# Changes at the interface between a minibinder and a DUF3299 protein

The target is a DUF3299 domain-containing protein from Bowmanella.

Target sequence: MADDFRTIEWEALLPEQDQKAFDEAPPINHSDDPFAVPQADQQEADSIQQQIDEIKRQRLNAALVSTRIRSEFDKQSLRLAGFVVPLEYHADNSVQSAFLVPYFGACIHMPPPPPNQIIYLQFPPGYKVNDIYQAYWLSGILSTQLTENEVATAAYSMQVQALSPYDQ

Starting binder: RRRRRRRLLRLLRGMARFFRFNKRSFRLFLRTLNEDEVEVFEEILGMTEEEFVEYFEENYDYFEENFLFRFER

Predicted structure:
Amino acid sequence: MADDFRTIEWEALLPEQDQKAFDEAPPINHSDDPFAVPQADQQEADSIQQQIDEIKRQRLNAALVSTRIRSEFDKQSLRLAGFVVPLEYHADNSVQSAFLVPYFGACIHMPPPPPNQIIYLQFPPGYKVNDIYQAYWLSGILSTQLTENEVATAAYSMQVQALSPYDQ
Amino acid sequence: RRRRRRRLLRLLRGMARFFRFNKRSFRLFLRTLNEDEVEVFEEILGMTEEEFVEYFEENYDYFEENFLFRFER
Repeated sequence: MADDFRTIEWEALLPEQDQKAFDEAPPINHSDDPFAVPQADQQEADSIQQQIDEIKRQRLNAALVSTRIRSEFDKQSLRLAGFVVPLEYHADNSVQSAFLVPYFGACIHMPPPPPNQIIYLQFPPGYKVNDIYQAYWLSGILSTQLTENEVATAAYSMQVQALSPYDQ
Repeated sequence: RRRRRRRLLRLLRGMARFFRFNKRSFRLFLRTLNEDEVEVFEEILGMTEEEFVEYFEENYDYFEENFLFRFER
């Protein structure tokens, strides 16, 4: 690992409110819970559980598009692993800008991840991403600068200082 | 045709390696899948590399039908 860069995971970038929404997301097949509301009859208990699940679903949906950030990561020297989605290139055909995403295919063929789980990467000349099918370690200075374009919204950005294939 | 198969295998192996150590990434990826696909990927993460290669070759039509279009340019 690079000595100057603190390694983080994508979860670290997730504010507590959004983390809680993902942790509390309801299952696809909601089941009746006879212990959910001890004061209600069965029909009322089912309705109350349905209301609770709807609130959790709304919070999940908000988390899936959240631009909320953790400000303590601004201007921090960090590294993070993910997949690179190139956007622009320098005149020498090295990558100029890209998104770093937590899984392959995000922002290409599948809907984008939450904005606080995408990083807009800015590269100086000379960096090449020859194989988009593998993950990479991206190291650099992270900031809480939001970037929005036709491809996705990223709630964080990074001035890239190192790139290496993920070899774990 | 064989080039496409090799590329898909390489991609899925790389994703499995990555997801074993990047659980947030895995959970976000699973949200793009249906229930059957989720079960397949959870099983893949429990396999050795050798087991996965064998599983992939025995089930290539499934992977081609369900995942190739997600990963083509």

All structures and effects on binding here are computed predictions, not measured results.

## Helices 1 and 2 and the C-terminal end

With L11I + R31Q in place, the binder is predicted to bind better than the starting design. Binder I11 rests against target F104 and Y133, as leucine did, while Q31 only grazes target L60, where arginine had packed. Binder R70 also gains contact with target M110. Neither change can be credited alone, and both go forward as the template, the design on which further mutants are built.

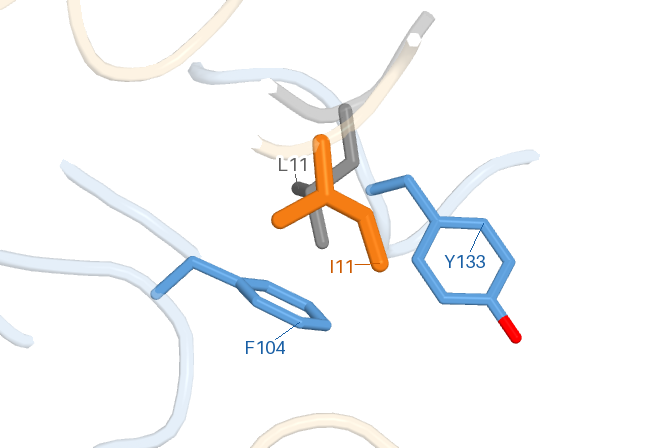
L11I beside target F104 and Y133, with the old side chain gray, the new one orange and target residues blue. In every panel, a dashed line is a polar contact in that particular model; the description keeps to bonds found in a majority of the models.

Mutant T32I + F71Y has greatly diminished predicted binding. Binder I32 keeps threonine's contacts with target Y103 and M110. Y71 hydrogen-bonds to the backbone of target F104 and trades packing on G105 for H109, while binder E72 loses its backbone hydrogen bond to H109. The added hydroxyl may unsettle this end of the binder, though T32I could contribute.

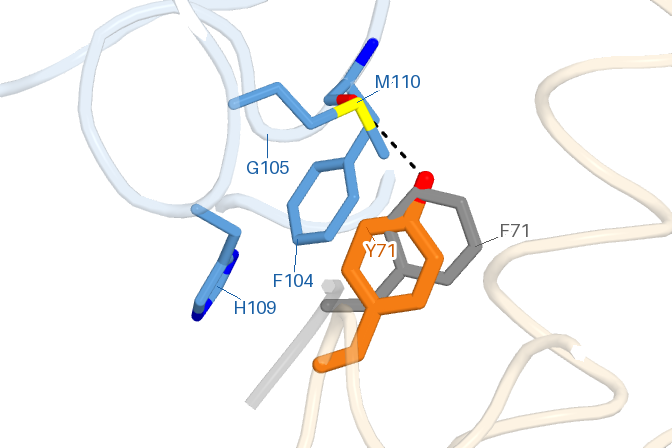
F71Y among target F104, G105, H109 and M110.

F18S + R70K, placed in the template, shifts modelled binding very unfavorably. Binder F18 had covered target A81, G82, F83, A135 and Y166, and R70 had lain against target M110. The mutant cannot be placed reliably, so its contacts are unknown. Serine is probably too small and polar for the ring's patch, but the changes are not separated.

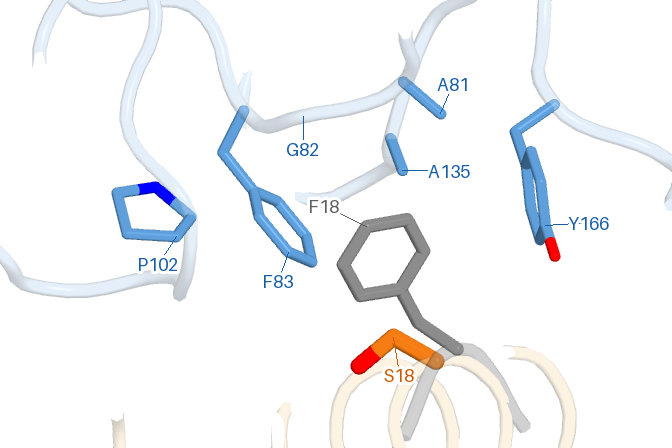
F18S laid onto the template's pose, near target A81, G82, F83, P102, A135 and Y166.

With Q31L, the binder is expected to bind better. Glutamine hardly reached target L60, whereas leucine packs against target F22, and binder R24 gains a salt bridge to target E11. A nonpolar side chain plausibly suits that aromatic ring. L31 joins the template.

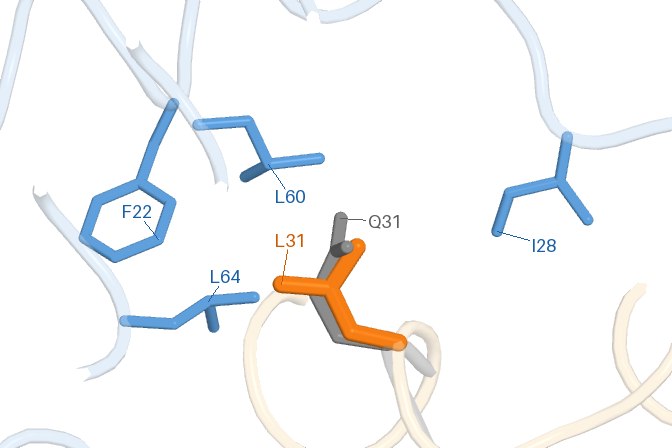
Q31L with target F22, I28, L60 and L64.

Mutant R70L shows sharply diminished computed binding. Arginine lay against target M110, but leucine finds no lasting partner. Binder F71 also loses target G105, and binder E72 its hydrogen bond to target H109, although T32 gains contact with target M110. The long arginine may help seat this whole stretch of the binder.

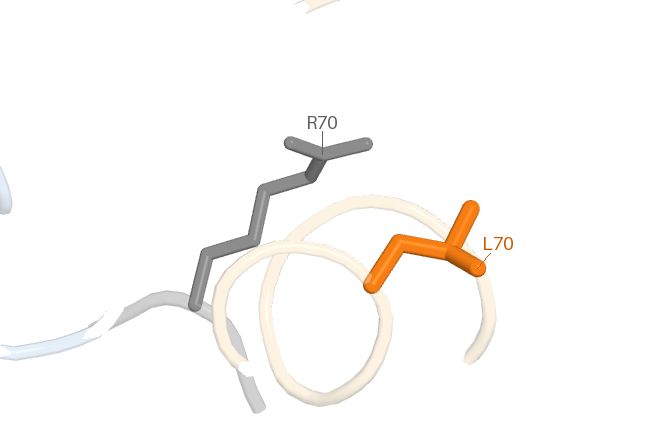
R70L, with the old binder laid onto the new pose and no target residue near enough to draw.

## Helix 3

V38T leaves predicted binding about where it was. Neither valine nor the similarly shaped threonine holds a steady target contact, which may explain the indifference. Binder T32 picks up target M110 without evident benefit, and the template keeps V38.

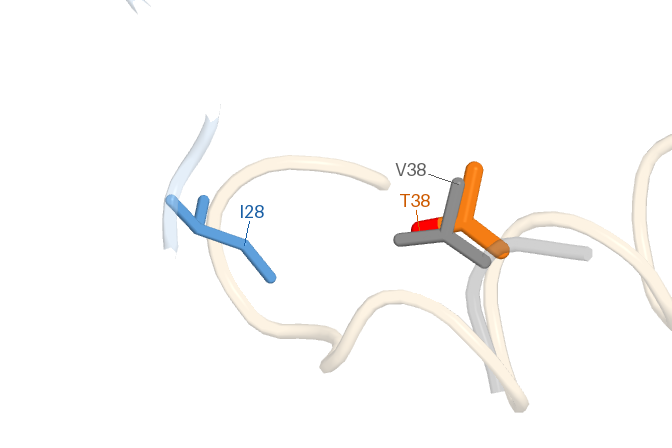
V38T with target I28.

## The target's F83 and M110 patches

With F18M + F21E + R70Q in place, the binder is predicted to bind far worse. Binder M18 reaches the same target residues as phenylalanine, position 21 still only skims target E9 and Y166, and Q70 merely brushes target H109 and M110. Among other rearrangements, binder N22 loses its hydrogen bond to target Y166. Looser packing at 18 or 70 could be responsible, as could the new charge at 21.

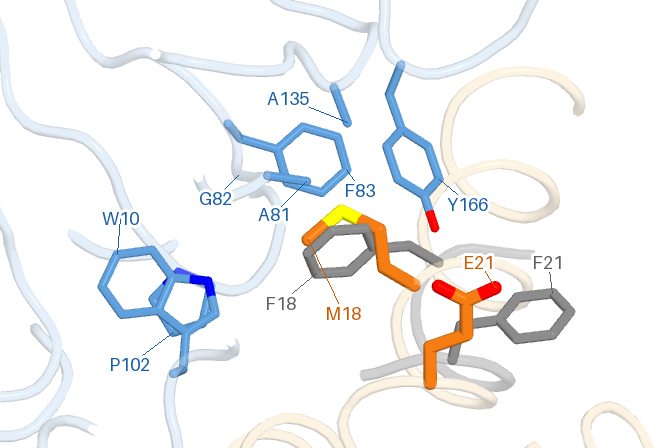
F18M + F21E with target W10, A81, G82, F83, P102, A135 and Y166.

For mutant F18L + F71M, modelled binding is much diminished. Binder L18 misses target G82 and A135, while M71 gives up target F104 and G105, keeping M110 and adding a backbone hydrogen bond to H109. Binder N22 moves its hydrogen bond from target Y166 to the W10 backbone. Both flat rings seem to cover surface that their replacements cannot.

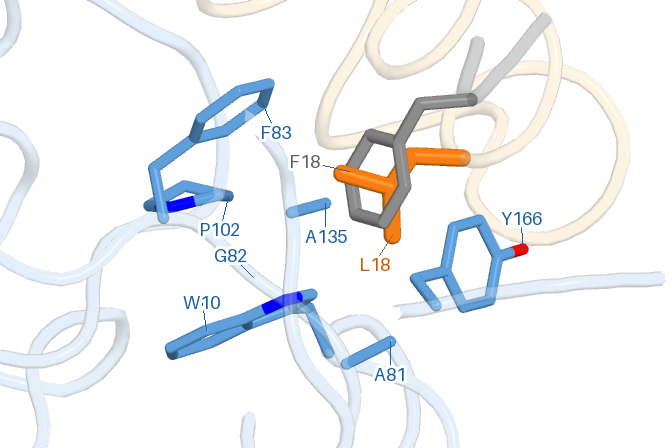
F18L with target W10, A81, G82, F83, P102, A135 and Y166.

F29M + R70L moves computed binding far in the unfavorable direction. Binder M29 keeps target Y103 but loses M110, and position 70 leaves M110 for a glancing touch on target F104. Binder F71 also comes off target G105 and M110, and R27 loses its salt bridge to target D23. Since R70L is very costly alone, the effect of F29M remains unclear.

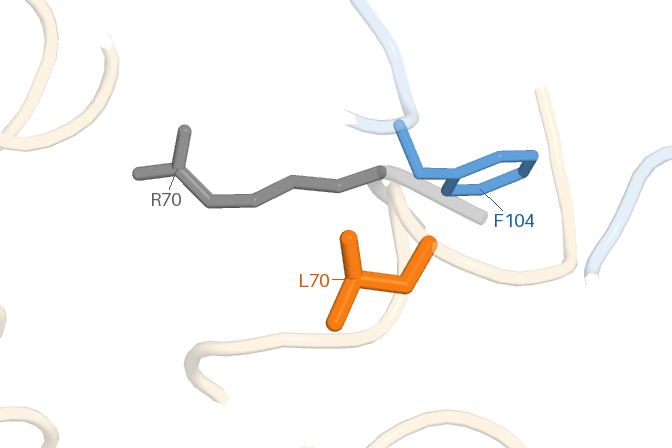
R70L near target F104, with the old binder laid onto the new pose.

## The target surface around Y133 and P102

With R10A + S25F, the binder is expected to bind much worse. In the template, R10 forms a salt bridge with target D131 and leans on Y133, while S25 hydrogen-bonds to the backbone of target P102. No trustworthy arrangement emerges for the mutant. Removing the charge pair and crowding position 25 are both possible causes.

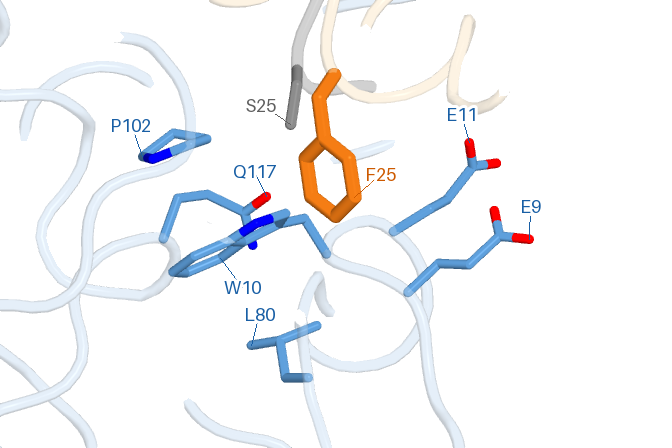
S25F laid onto the template's pose, among target E9, W10, E11, L80, P102 and Q117.

Mutant R7M + G14S + S25P has enhanced predicted binding. Binder M7 lies on target Y133, as arginine did, and S14 hydrogen-bonds to that residue's backbone, where glycine made no stable contact. P25 gives up serine's hydrogen bond but packs against target W10 as well as P102. The new bond and the compact proline ring may each help, though no change is isolated. All three enter the template.

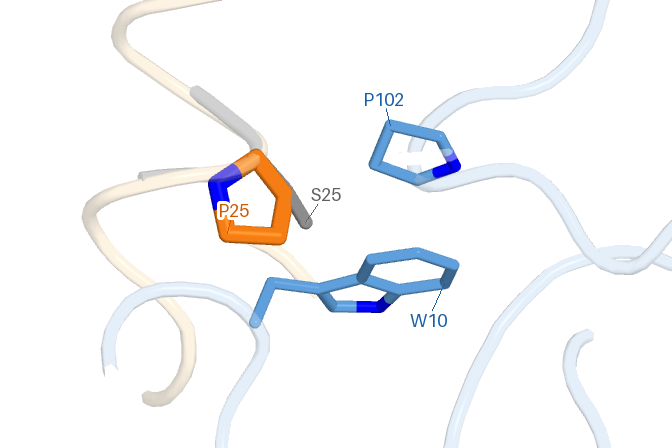
S25P with target W10 and P102.

F18L, placed alone in this template, shifts modelled binding very unfavorably. Leucine has no steady hold on the patch around target F83 that phenylalanine covered, and the binder changes position. Binder M15 gains target Y103, but binder R10, N22 and L28 lose their contacts with target Y133, Y166 and P102, respectively. This suggests that the F18 ring anchors the wider interface.

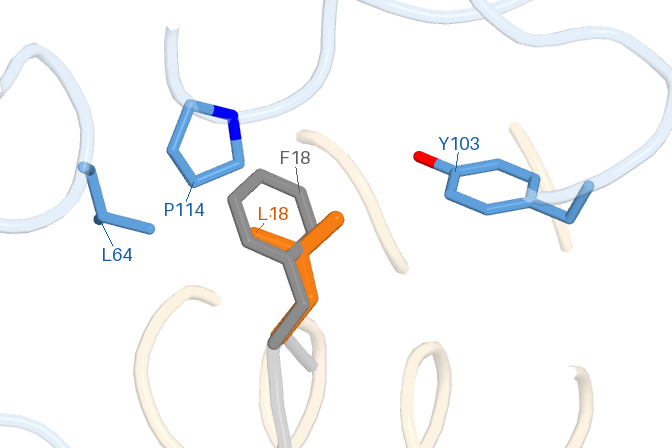
F18L, with the old binder laid onto the new pose, near target L64, Y103 and P114.

## Around target H109, F104 and E11

With F29V + E72Y + R73H in place, the binder is predicted to bind far worse. Binder V29 keeps target Y103, but it and R70 both lose target M110. Y72 packs against target H109 in place of the backbone hydrogen bond, and H73 drops arginine's faint contacts with target I108, H109 and I132. A weaker hold on H109 and M110 is a likely cause, though no single change can be blamed.

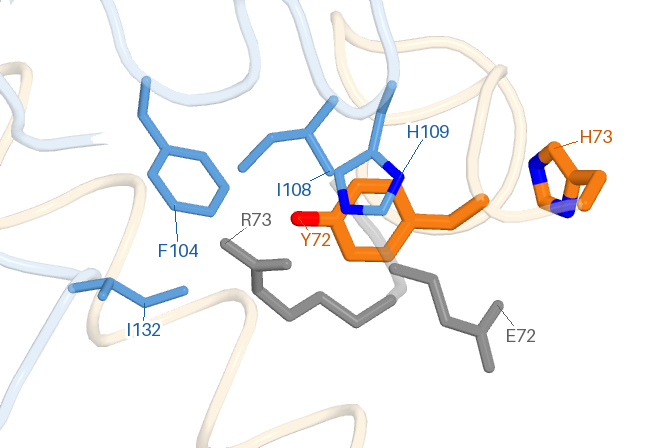
E72Y + R73H with target F104, I108, H109 and I132.

Mutant I11K shows diminished computed binding. Lysine meets target F104 and Y133 just as isoleucine does, so the contacts alone do not explain the drop. A charge may be poorly accommodated beside these aromatic rings.

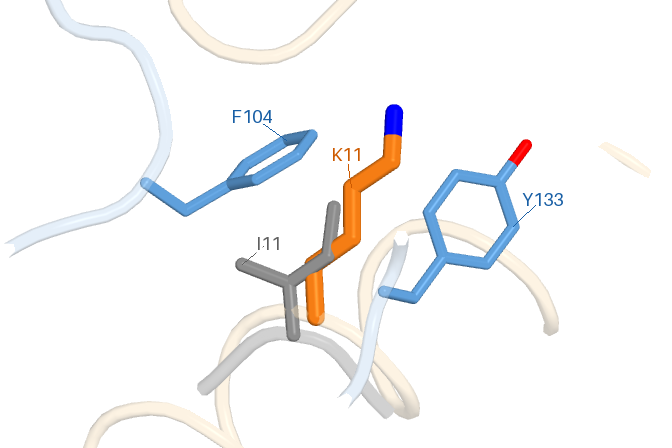
I11K with target F104 and Y133.

I11W + R24H shifts predicted binding unfavorably. Binder W11 retains target F104 and Y133. H24 gains packing on target F22 and a hydrogen bond to Q117, but forfeits arginine's salt bridges to target E11 and D23. Binder R27 picks up target E11 and F22, while F71 loses target M110. Either the lost charge or tryptophan's bulk may outweigh the gains.

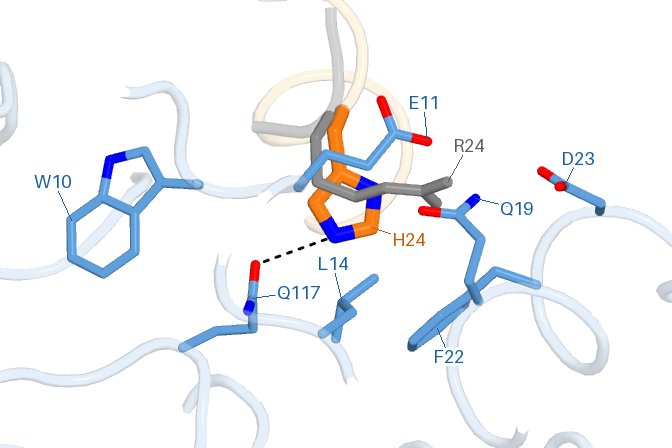
R24H with target W10, E11, L14, Q19, F22, D23 and Q117.

## The whole interface

The best design carries R7M + L11I + G14S + S25P + R31L and is predicted to bind far better than the start, with a confidently modelled interface.

Final binder: RRRRRRMLLRILRSMARFFRFNKRPFRLFLLTLNEDEVEVFEEILGMTEEEFVEYFEENYDYFEENFLFRFER

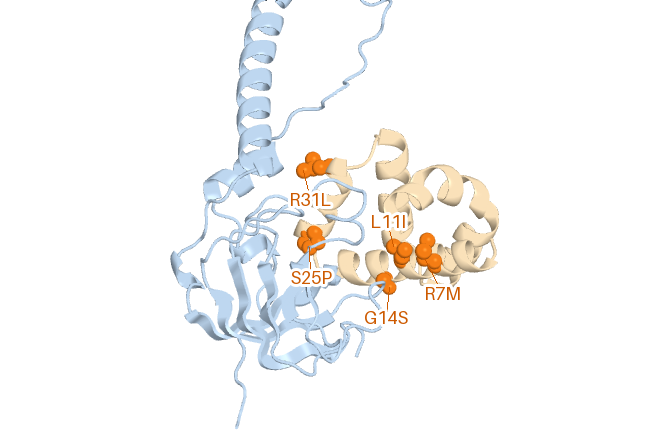
The final complex, with the target pale blue, the binder pale orange and side chains that differ from the start as orange spheres.

The predictions favor a largely nonpolar interface supported by polar contacts. Single changes give the clearest evidence: phenylalanine at binder 18 over the target's F83 patch, arginine at 70 against target M110, leucine at 31 on target F22, and isoleucine rather than lysine at 11 beside target F104 and Y133.

Combined changes more tentatively favor keeping binder F29 and F71 around target M110, and the backbone hydrogen bond from E72 to target H109. They also point to serine at 14, a compact proline at 25, and arginines at 10 and 24 facing the target's acidic residues.

The predictions argue against shrinking binder 18, putting leucine at 70 or a positive charge at 11, and possibly against bulky aromatics at 11 or 25.